# Fitting an antibody to the copper chaperone PCu(A)C

How can an antibody grip a surface where charged and oily side chains sit side by side? This site on the copper chaperone PCu(A)C, from a Gammaproteobacteria bacterium, lies mostly on β-strands and mixes several glutamates and an arginine with hydrophobic residues. Covering it means making up for the water those charges lose.

Target sequence: MKLLKYTVITLVFISDISLANLSLENSWVRAAPMNSTKMSAYGLLKNNTMSSFNLIRIEASGFKNTQIHQSQINKEIMSMKELKNFTIEANSEIELTPGGKHIMLQSPMKIFKIDDSVELLLFFESSYEEKVIRVNAPIKREAP

Starting antibody Fv: VH: EVQLQESGTELVKPGASVKISCKASGYNSIIYDMHWVKQRPEQGLEWIGYIFLYTGTTKYNEKFKVKATLTADQSSSTAYMQLNSLTSEDSAVYFCKRRGWPRSPDLYWGQGTTLTVSS VL: DIELTQSPSSLSASLGGKVTITCKASQDENNFIGWYQHKPGKGPRLLIHYASVLQPGIPSRFRGSGSGRDYSFSISNLEGGDIATYYCLQRGTEWTFGGGTKLEIK

Backbone model:
Amino acid sequence: MKLLKYTVITLVFISDISLANLSLENSWVRAAPMNSTKMSAYGLLKNNTMSSFNLIRIEASGFKNTQIHQSQINKEIMSMKELKNFTIEANSEIELTPGGKHIMLQSPMKIFKIDDSVELLLFFESSYEEKVIRVNAPIKREAP
Amino acid sequence: EVQLQESGTELVKPGASVKISCKASGYNSIIYDMHWVKQRPEQGLEWIGYIFLYTGTTKYNEKFKVKATLTADQSSSTAYMQLNSLTSEDSAVYFCKRRGWPRSPDLYWGQGTTLTVSS
Amino acid sequence: DIELTQSPSSLSASLGGKVTITCKASQDENNFIGWYQHKPGKGPRLLIHYASVLQPGIPSRFRGSGSGRDYSFSISNLEGGDIATYYCLQRGTEWTFGGGTKLEIK
Repeated sequence: MKLLKYTVITLVFISDISLANLSLENSWVRAAPMNSTKMSAYGLLKNNTMSSFNLIRIEASGFKNTQIHQSQINKEIMSMKELKNFTIEANSEIELTPGGKHIMLQSPMKIFKIDDSVELLLFFESSYEEKVIRVNAPIKREAP
Repeated sequence: EVQLQESGTELVKPGASVKISCKASGYNSIIYDMHWVKQRPEQGLEWIGYIFLYTGTTKYNEKFKVKATLTADQSSSTAYMQLNSLTSEDSAVYFCKRRGWPRSPDLYWGQGTTLTVSS
Repeated sequence: DIELTQSPSSLSASLGGKVTITCKASQDENNFIGWYQHKPGKGPRLLIHYASVLQPGIPSRFRGSGSGRDYSFSISNLEGGDIATYYCLQRGTEWTFGGGTKLEIK
């Protein structure tokens, strides 16, 4: 009789854990001077699904354009490269960091201050489906 | 079922401007792009650009960046394309095509707007 | 810029036959390719998306395959209603069309 009660409770929790999802966790946008022509967004991109997805597009509130960039170091010189396609493998995660891959937000249409947020829409495609996720990324001086 | 209704056939003079509309019905989301495509027999299909209805963000094929201006009215789910400084090269059929999330059926192409620019 | 080289530009085939159309992308990247049918007086119709996934309501005699830079599209058991121009389309944030293939049936 006691064993049957625990079995029912366990099944309920298992069903919640099995949900597959894409997310951008701990997202933030680095504060920039008022006359900046670009800003950067960061966070932990997670793919908890069984499918690889391409991140094909980002829309950012208050910005005209977005891109995914990779910082590179050649002979101790930092440079930037646009990534036109960006794949996140099944059951994996990718850190978006100031010294690595990041979301470049271009041509701000307003002044962004600390305590503001940027709404991000991230658009994903796999071989069989399309997904969009919405994230509000706070403006901060450094990683939360 | 989403349906796209374009404005009707246009006959215009060289140097004028025209504004073509494309209204989406049967879909309650504005999280979608409206794409525009030019069709001429000898040129096939050419992509002009899109407007994202949710934010008004636009993207243009460089070839059309000066020729076309894309706008939208979210409240009516209507996209517009204005073509400026019309020449005979602009005589074509213009299609709109919705790309939404989640993906929608092929019925999202407009019926086409025939533009004739005659001297 | 991405270019799609579609071959052949025209084809003629018999009723009940099979045709194959190819589409080669200029860049070796993980792009998604769609195949469209276009008949005069109508808007284009999507047949295949993500290179090989059949659109709902499209007969299984339409097939797509390929990956990377090389894609193909075939129609088996050709019918008179298949007379059309066919296009491949690469869909990212920007769209690129192939040059088209005009199919005639004798």

All structures and binding outcomes described here are computed, not measured. Each trial is compared with the parent sequence, the best design up to that point. Numbering is sequential along each chain, not by an antibody scheme. Antibody residues are labelled heavy-chain or light-chain, and the others belong to the target.

## Light-chain V53K

Light-chain V53, in CDR-L2, only grazes target S127. Does lysine here improve predicted affinity?

No, predicted affinity drops sharply, and the parent sequence stays. No reliable pose emerges. So faint a contact hardly explains the loss, though a long, charged side chain may fit poorly here.

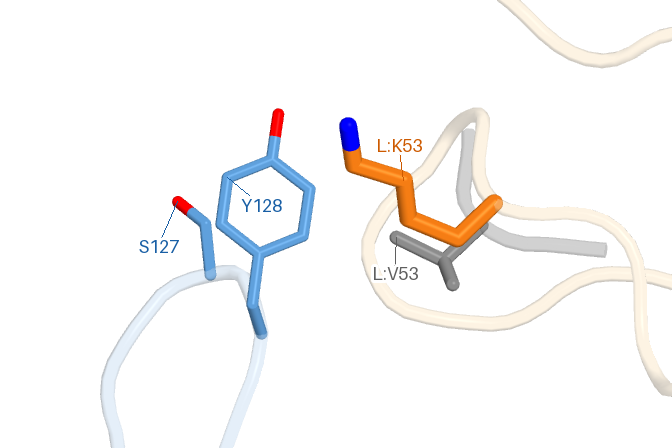
Light-chain V53K is laid onto the parent pose near target S127 and Y128, with the old side chain gray, the new one orange and target residues blue. Dashes in these pictures mark polar contacts in a single prediction; only those that persist from model to model count as bonds in the text.

## Light-chain T93E

Light-chain T93, in CDR-L3, rests against target R57. Compared with the parent sequence, does the glutamate version have better modelled binding?

Yes, modelled binding improves, and the mutation is kept. Glutamate still lies against R57, perhaps adding charge attraction, although no salt bridge appears. The pose shifts: heavy-chain Y50 gains a hydrogen bond to R57, and heavy-chain T55 and R99 meet target E59 and I56, respectively. Meanwhile, heavy-chain Y54 loses its hydrogen bond to E119, and heavy-chain W101 leaves F123 and V132.

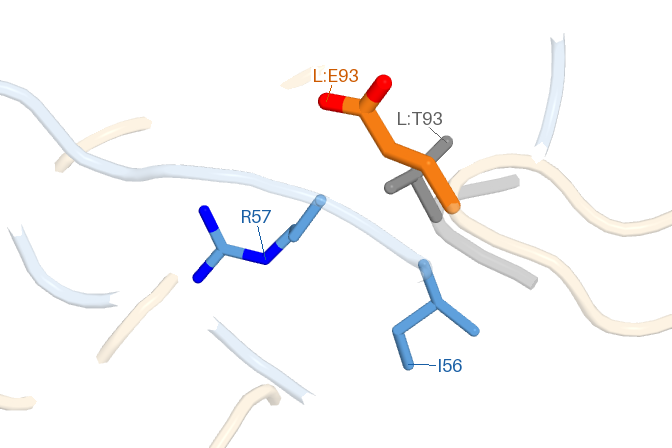
Light-chain T93E is shown with target I56 and R57.

## Light-chain V53P

Light-chain V53 now has no lasting target contact. Does proline at this CDR-L2 position do anything to predicted binding?

Yes, it weakens predicted binding, so valine stays. Proline touches S127, but heavy-chain R103 loses contact with Y128. With lysine also faring badly, valine may help shape this edge of the interface.

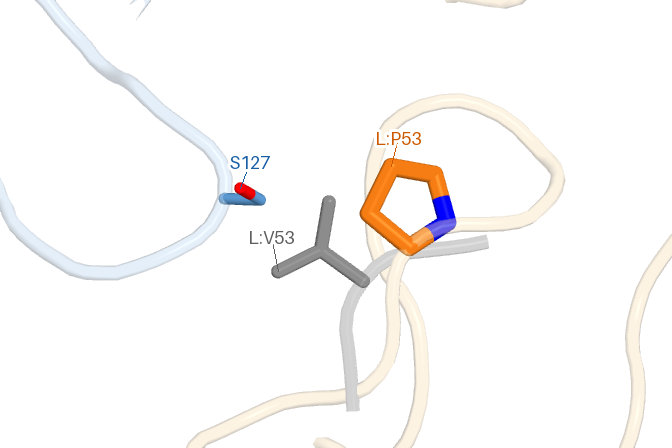
Light-chain V53P is shown beside target S127, with the parent laid onto the new pose.

## Light-chain H49Y and R91K

Light-chain H49, in the framework, touches target S127 and hydrogen-bonds to its backbone. Light-chain R91, in CDR-L3, forms a salt bridge with E125. Do tyrosine and lysine, respectively, improve complementarity?

No, computed binding worsens greatly, and both are discarded. The model finds no dependable pose. Tyrosine may crowd S127, or lysine may fail to reproduce arginine's hydrogen bonds, but the effects cannot be separated.

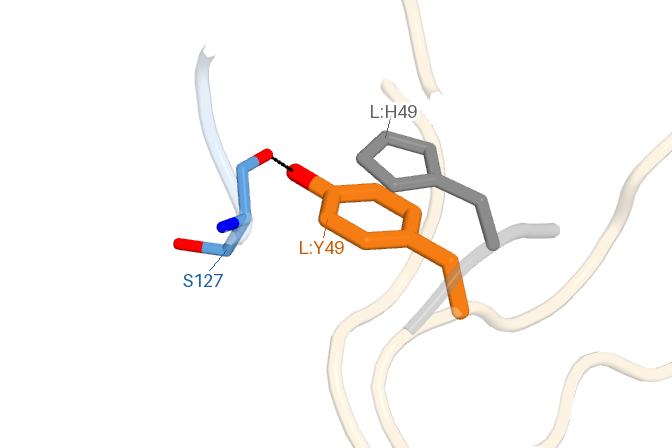
Light-chain H49Y is shown beside target S127.

## Heavy-chain T55S and light-chain R91G

Heavy-chain T55, in CDR-H2, touches and hydrogen-bonds to target E59, while light-chain R91 pairs with E125. Is replacing them with serine and glycine an upgrade or a downgrade?

It is a large predicted downgrade, and neither mutation is kept. The complex has no convincing arrangement. Serine retains a hydroxyl whereas glycine removes a whole charged side chain, so the light-chain mutation is the likelier, though unproven, cause.

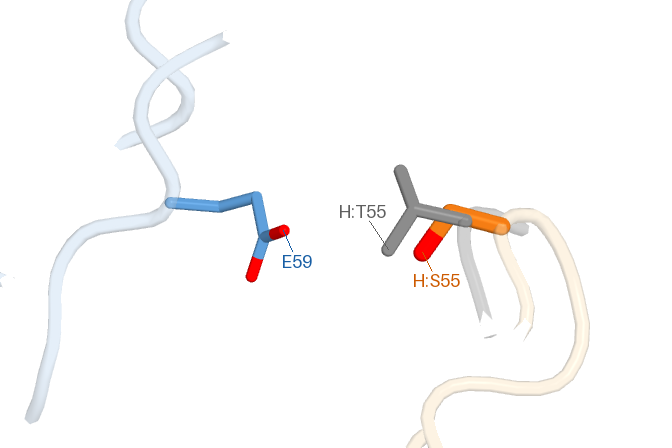
Heavy-chain T55S is laid onto the parent pose beside target E59.

## Heavy-chain D33N

Heavy-chain D33, in CDR-H1, forms a salt bridge with target R57. How does predicted affinity change with asparagine?

Predicted affinity falls steeply, and aspartate stays. The antibody can no longer be placed with confidence. Asparagine is nearly the same size but neutral, so this lone mutation suggests that the negative charge facing R57 is what matters.

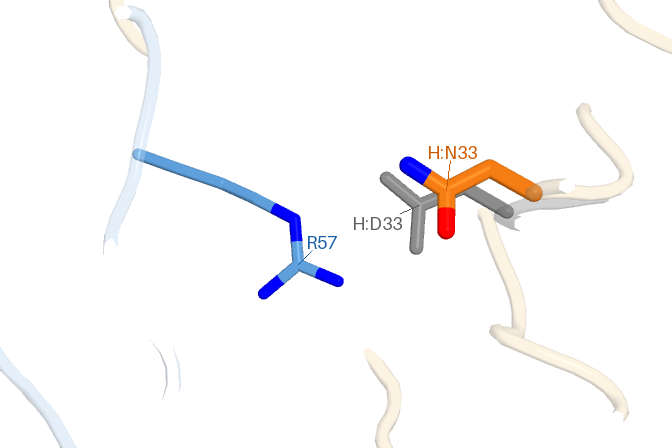
Heavy-chain D33N is laid onto the parent pose beside target R57.

## Heavy-chain F52M and Y54N

In CDR-H2, heavy-chain F52 lies against target E59, L121 and F123, and heavy-chain Y54 touches L121. Do methionine and asparagine improve expected affinity?

No, expected affinity drops sharply, and both rings stay. No trustworthy pose is found. The rings probably cover the hydrophobic patch better than a flexible chain and a small amide can, though either mutation could dominate.

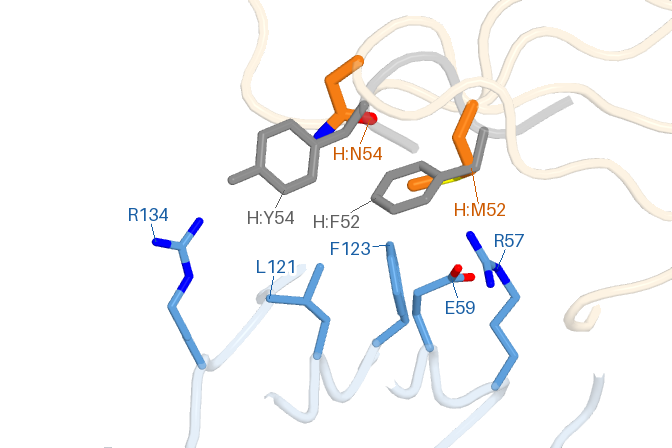
Heavy-chain F52M and Y54N are laid onto the parent pose near target E59, L121 and F123.

## Heavy-chain F52L and T57S

Heavy-chain F52 spans target E59, L121 and F123, while heavy-chain T57, in the same loop, touches and hydrogen-bonds to E59. Is the version with leucine and serine predicted to bind better than the parent sequence?

No, predicted binding declines, and the pair is dropped. In a shifted pose, leucine reaches only F123, serine keeps only the hydrogen bond, and heavy-chain T55 no longer nestles against E59. Looser packing is a plausible cause, to which either smaller side chain could contribute.

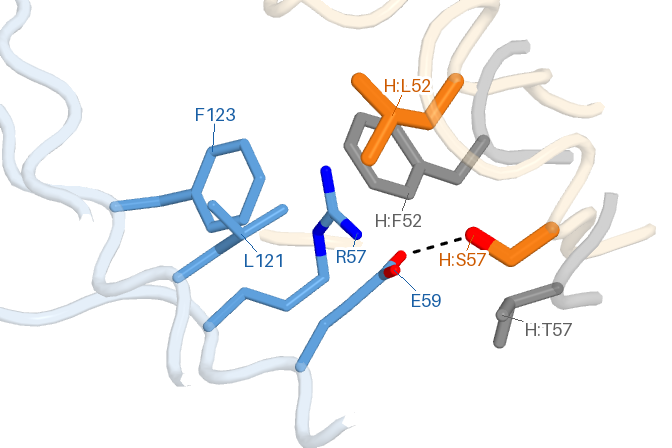
Heavy-chain F52L and T57S are shown with target R57, E59, L121 and F123.

## Heavy-chain Y50K and R99S

Heavy-chain Y50, in CDR-H2, leans on target R57 and hydrogen-bonds to it. Heavy-chain R99, in CDR-H3, touches I56 and forms salt bridges with E125 and E130. Do lysine and serine improve complementarity?

No, modelled binding worsens greatly, and the parent sequence stands. No credible pose results. Lysine would put positive charge beside R57, and serine cannot form the salt bridges. Either might be enough to explain the loss.

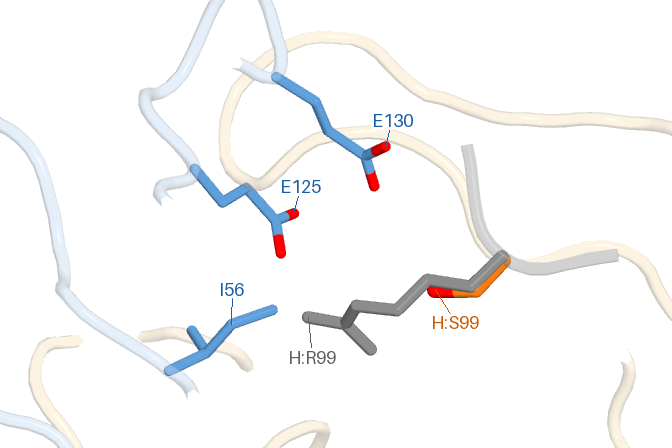
Heavy-chain R99S is laid onto the parent pose near target I56, E125 and E130.

## Light-chain N30L and R91N

Light-chain N30, in CDR-L1, hydrogen-bonds to target T87, and light-chain R91 pairs with E125. Is the variant with leucine and asparagine an upgrade or a downgrade?

It is a severe predicted downgrade and is set aside. Its pose is unresolved. Leucine's side chain cannot hydrogen-bond, and asparagine carries no charge. Every replacement of light-chain R91 fares badly, which implicates that arginine, but each comes with another mutation.

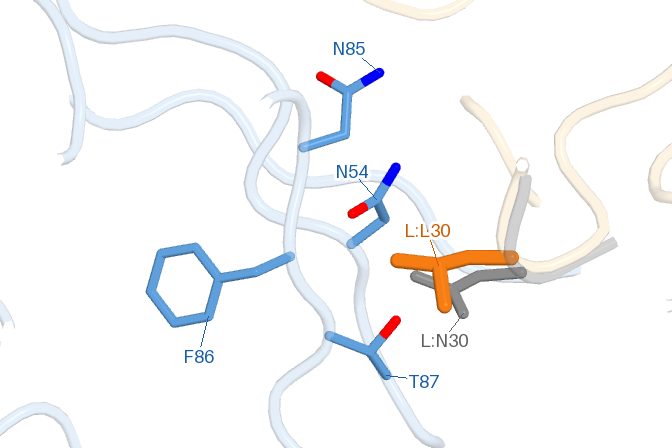
Light-chain N30L is laid onto the parent pose near target N54, N85, F86 and T87.

## Light-chain F32Q

Light-chain F32, in CDR-L1, sits against target N54 and E125. Is glutamine an upgrade or a downgrade?

Neither: the prediction is roughly a sideways move, and the parent sequence stays. Glutamine keeps only the N54 contact. Light-chain Y50 gains hydrogen bonds to N54 and the E125 backbone and touches S126, while heavy-chain W101 leaves E129 and heavy-chain R103 leaves Y128. Gains and losses may cancel, and the ring seems dispensable.

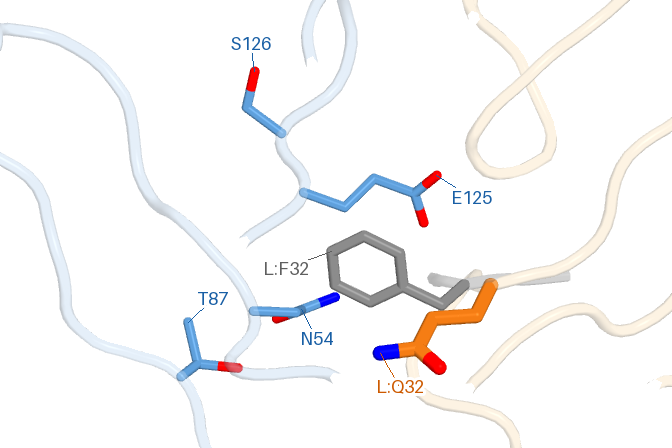
Light-chain F32Q is shown with target N54, T87, E125 and S126.

## Heavy-chain N28T and P105E

Neither heavy-chain N28, in CDR-H1, nor heavy-chain P105, in CDR-H3, consistently touches the target. How does predicted affinity change with threonine and glutamate?

Predicted affinity rises, and both mutations join the parent sequence. Neither new residue makes a lasting contact, but the pose shifts. Heavy-chain Y54 regains its hydrogen bond to E119, and heavy-chain W101 returns to F123 and V132, while the contacts gained with light-chain T93E are lost. Replacing proline may let CDR-H3 settle differently, but neither mutation can be credited alone.

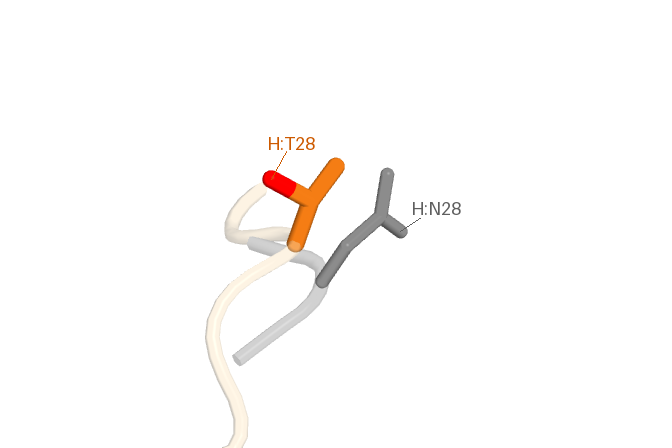
Heavy-chain N28T is shown with the parent laid onto the new pose and no target residue close enough to draw.

## Light-chain F32R

Light-chain F32 now touches target N54, I56 and E125. Does arginine at this CDR-L1 position improve computed affinity?

Yes, computed affinity improves, and arginine is carried forward. It trades the ring's packing for a salt bridge with E125. Since neutral glutamine makes little difference in an earlier parent sequence, the positive charge probably supplies the gain.

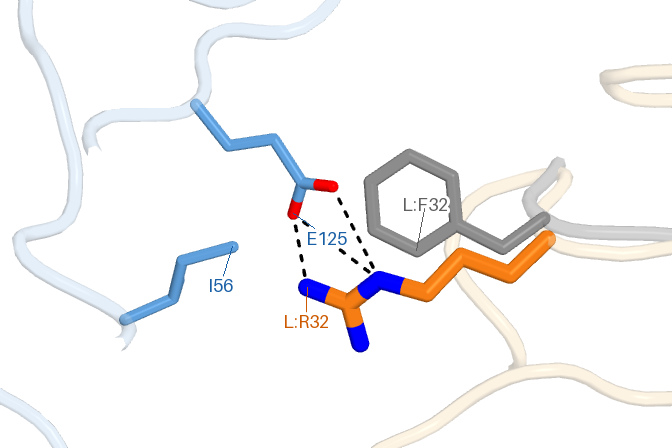
Light-chain F32R is shown near target I56 and E125, with the parent laid onto the new pose.

## Heavy-chain R103M

Heavy-chain R103, in CDR-H3, lies along target Y128, E129 and E130. It hydrogen-bonds to the Y128 backbone and, through its own backbone, to E130. Does methionine do anything to predicted binding?

Yes, it weakens predicted binding, so arginine stays. Methionine retains only the backbone hydrogen bond to E130. Elsewhere, light-chain R32 gains packing against E125 and heavy-chain W101 leaves I56. This acidic stretch probably suits a positive hydrogen-bond donor better than a nonpolar chain.

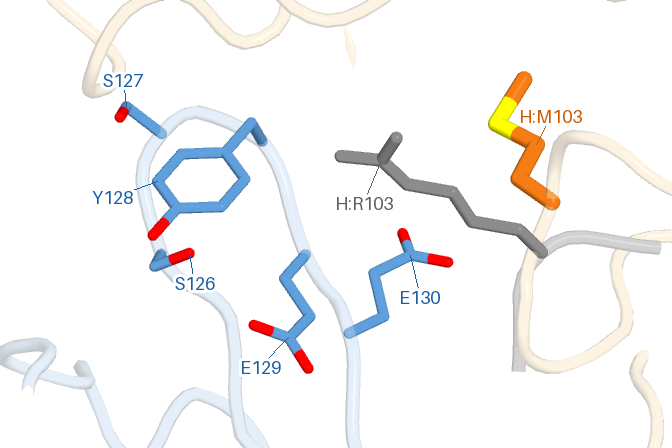
Heavy-chain R103M is shown with target S126 through E130.

## Heavy-chain I30N

Heavy-chain I30, in CDR-H1, has no persistent target contact. Does asparagine do anything to modelled binding?

Yes, it weakens modelled binding, and isoleucine is retained. Asparagine makes no lasting contact either. Heavy-chain I31 meets F123 and heavy-chain R103 gains a salt bridge with E130, but heavy-chain W101 leaves I56 and heavy-chain P102 leaves E130. These mixed changes do not clearly explain the result.

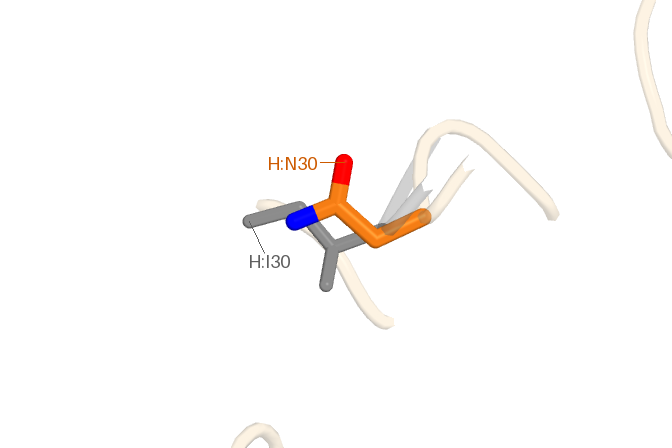
Heavy-chain I30N is shown with no target residue close enough to draw.

## The resulting antibody

The best design carries heavy-chain N28T and P105E with light-chain F32R and T93E. It is predicted to bind far better than the starting antibody, and its interface is modelled with confidence.

Final sequence: VH: EVQLQESGTELVKPGASVKISCKASGYTSIIYDMHWVKQRPEQGLEWIGYIFLYTGTTKYNEKFKVKATLTADQSSSTAYMQLNSLTSEDSAVYFCKRRGWPRSEDLYWGQGTTLTVSS VL: DIELTQSPSSLSASLGGKVTITCKASQDENNRIGWYQHKPGKGPRLLIHYASVLQPGIPSRFRGSGSGRDYSFSISNLEGGDIATYYCLQRGEEWTFGGGTKLEIK

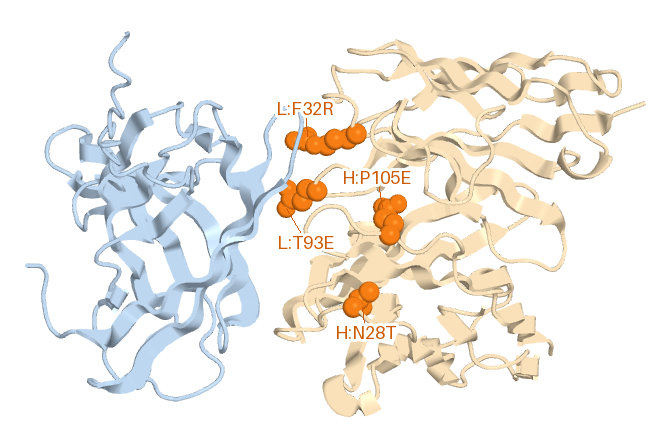
The whole final complex shows the target in pale blue and the antibody in pale orange, with mutated side chains as orange spheres.

## What does this target want from a binder?

The predictions favor matched charges: aspartate at heavy-chain 33 facing target R57, and arginines at light-chain 32 and heavy-chain 103 along the acidic stretch from E125 to E130. Heavy-chain R99 also pairs with E130, though it is never changed alone. Glutamate is favored at light-chain 93, despite making no lasting contact in the final model.

They also favor aromatic cover, with heavy-chain F52, Y54 and W101 over target L121, F123 and V132, and heavy-chain Y50 against R57. Heavy-chain T55 and T57 offer hydroxyls to E59. These preferences rest on modelled contacts and paired mutations, so they are less certain.

The predictions argue against neutralizing the charged contacts or shrinking the CDR-H2 side chains, and for caution in replacing light-chain R91, even though it lacks a final contact. Other positions with little direct contact matter too: the models prefer valine at light-chain 53, isoleucine at heavy-chain 30, and heavy-chain T28 and E105 together.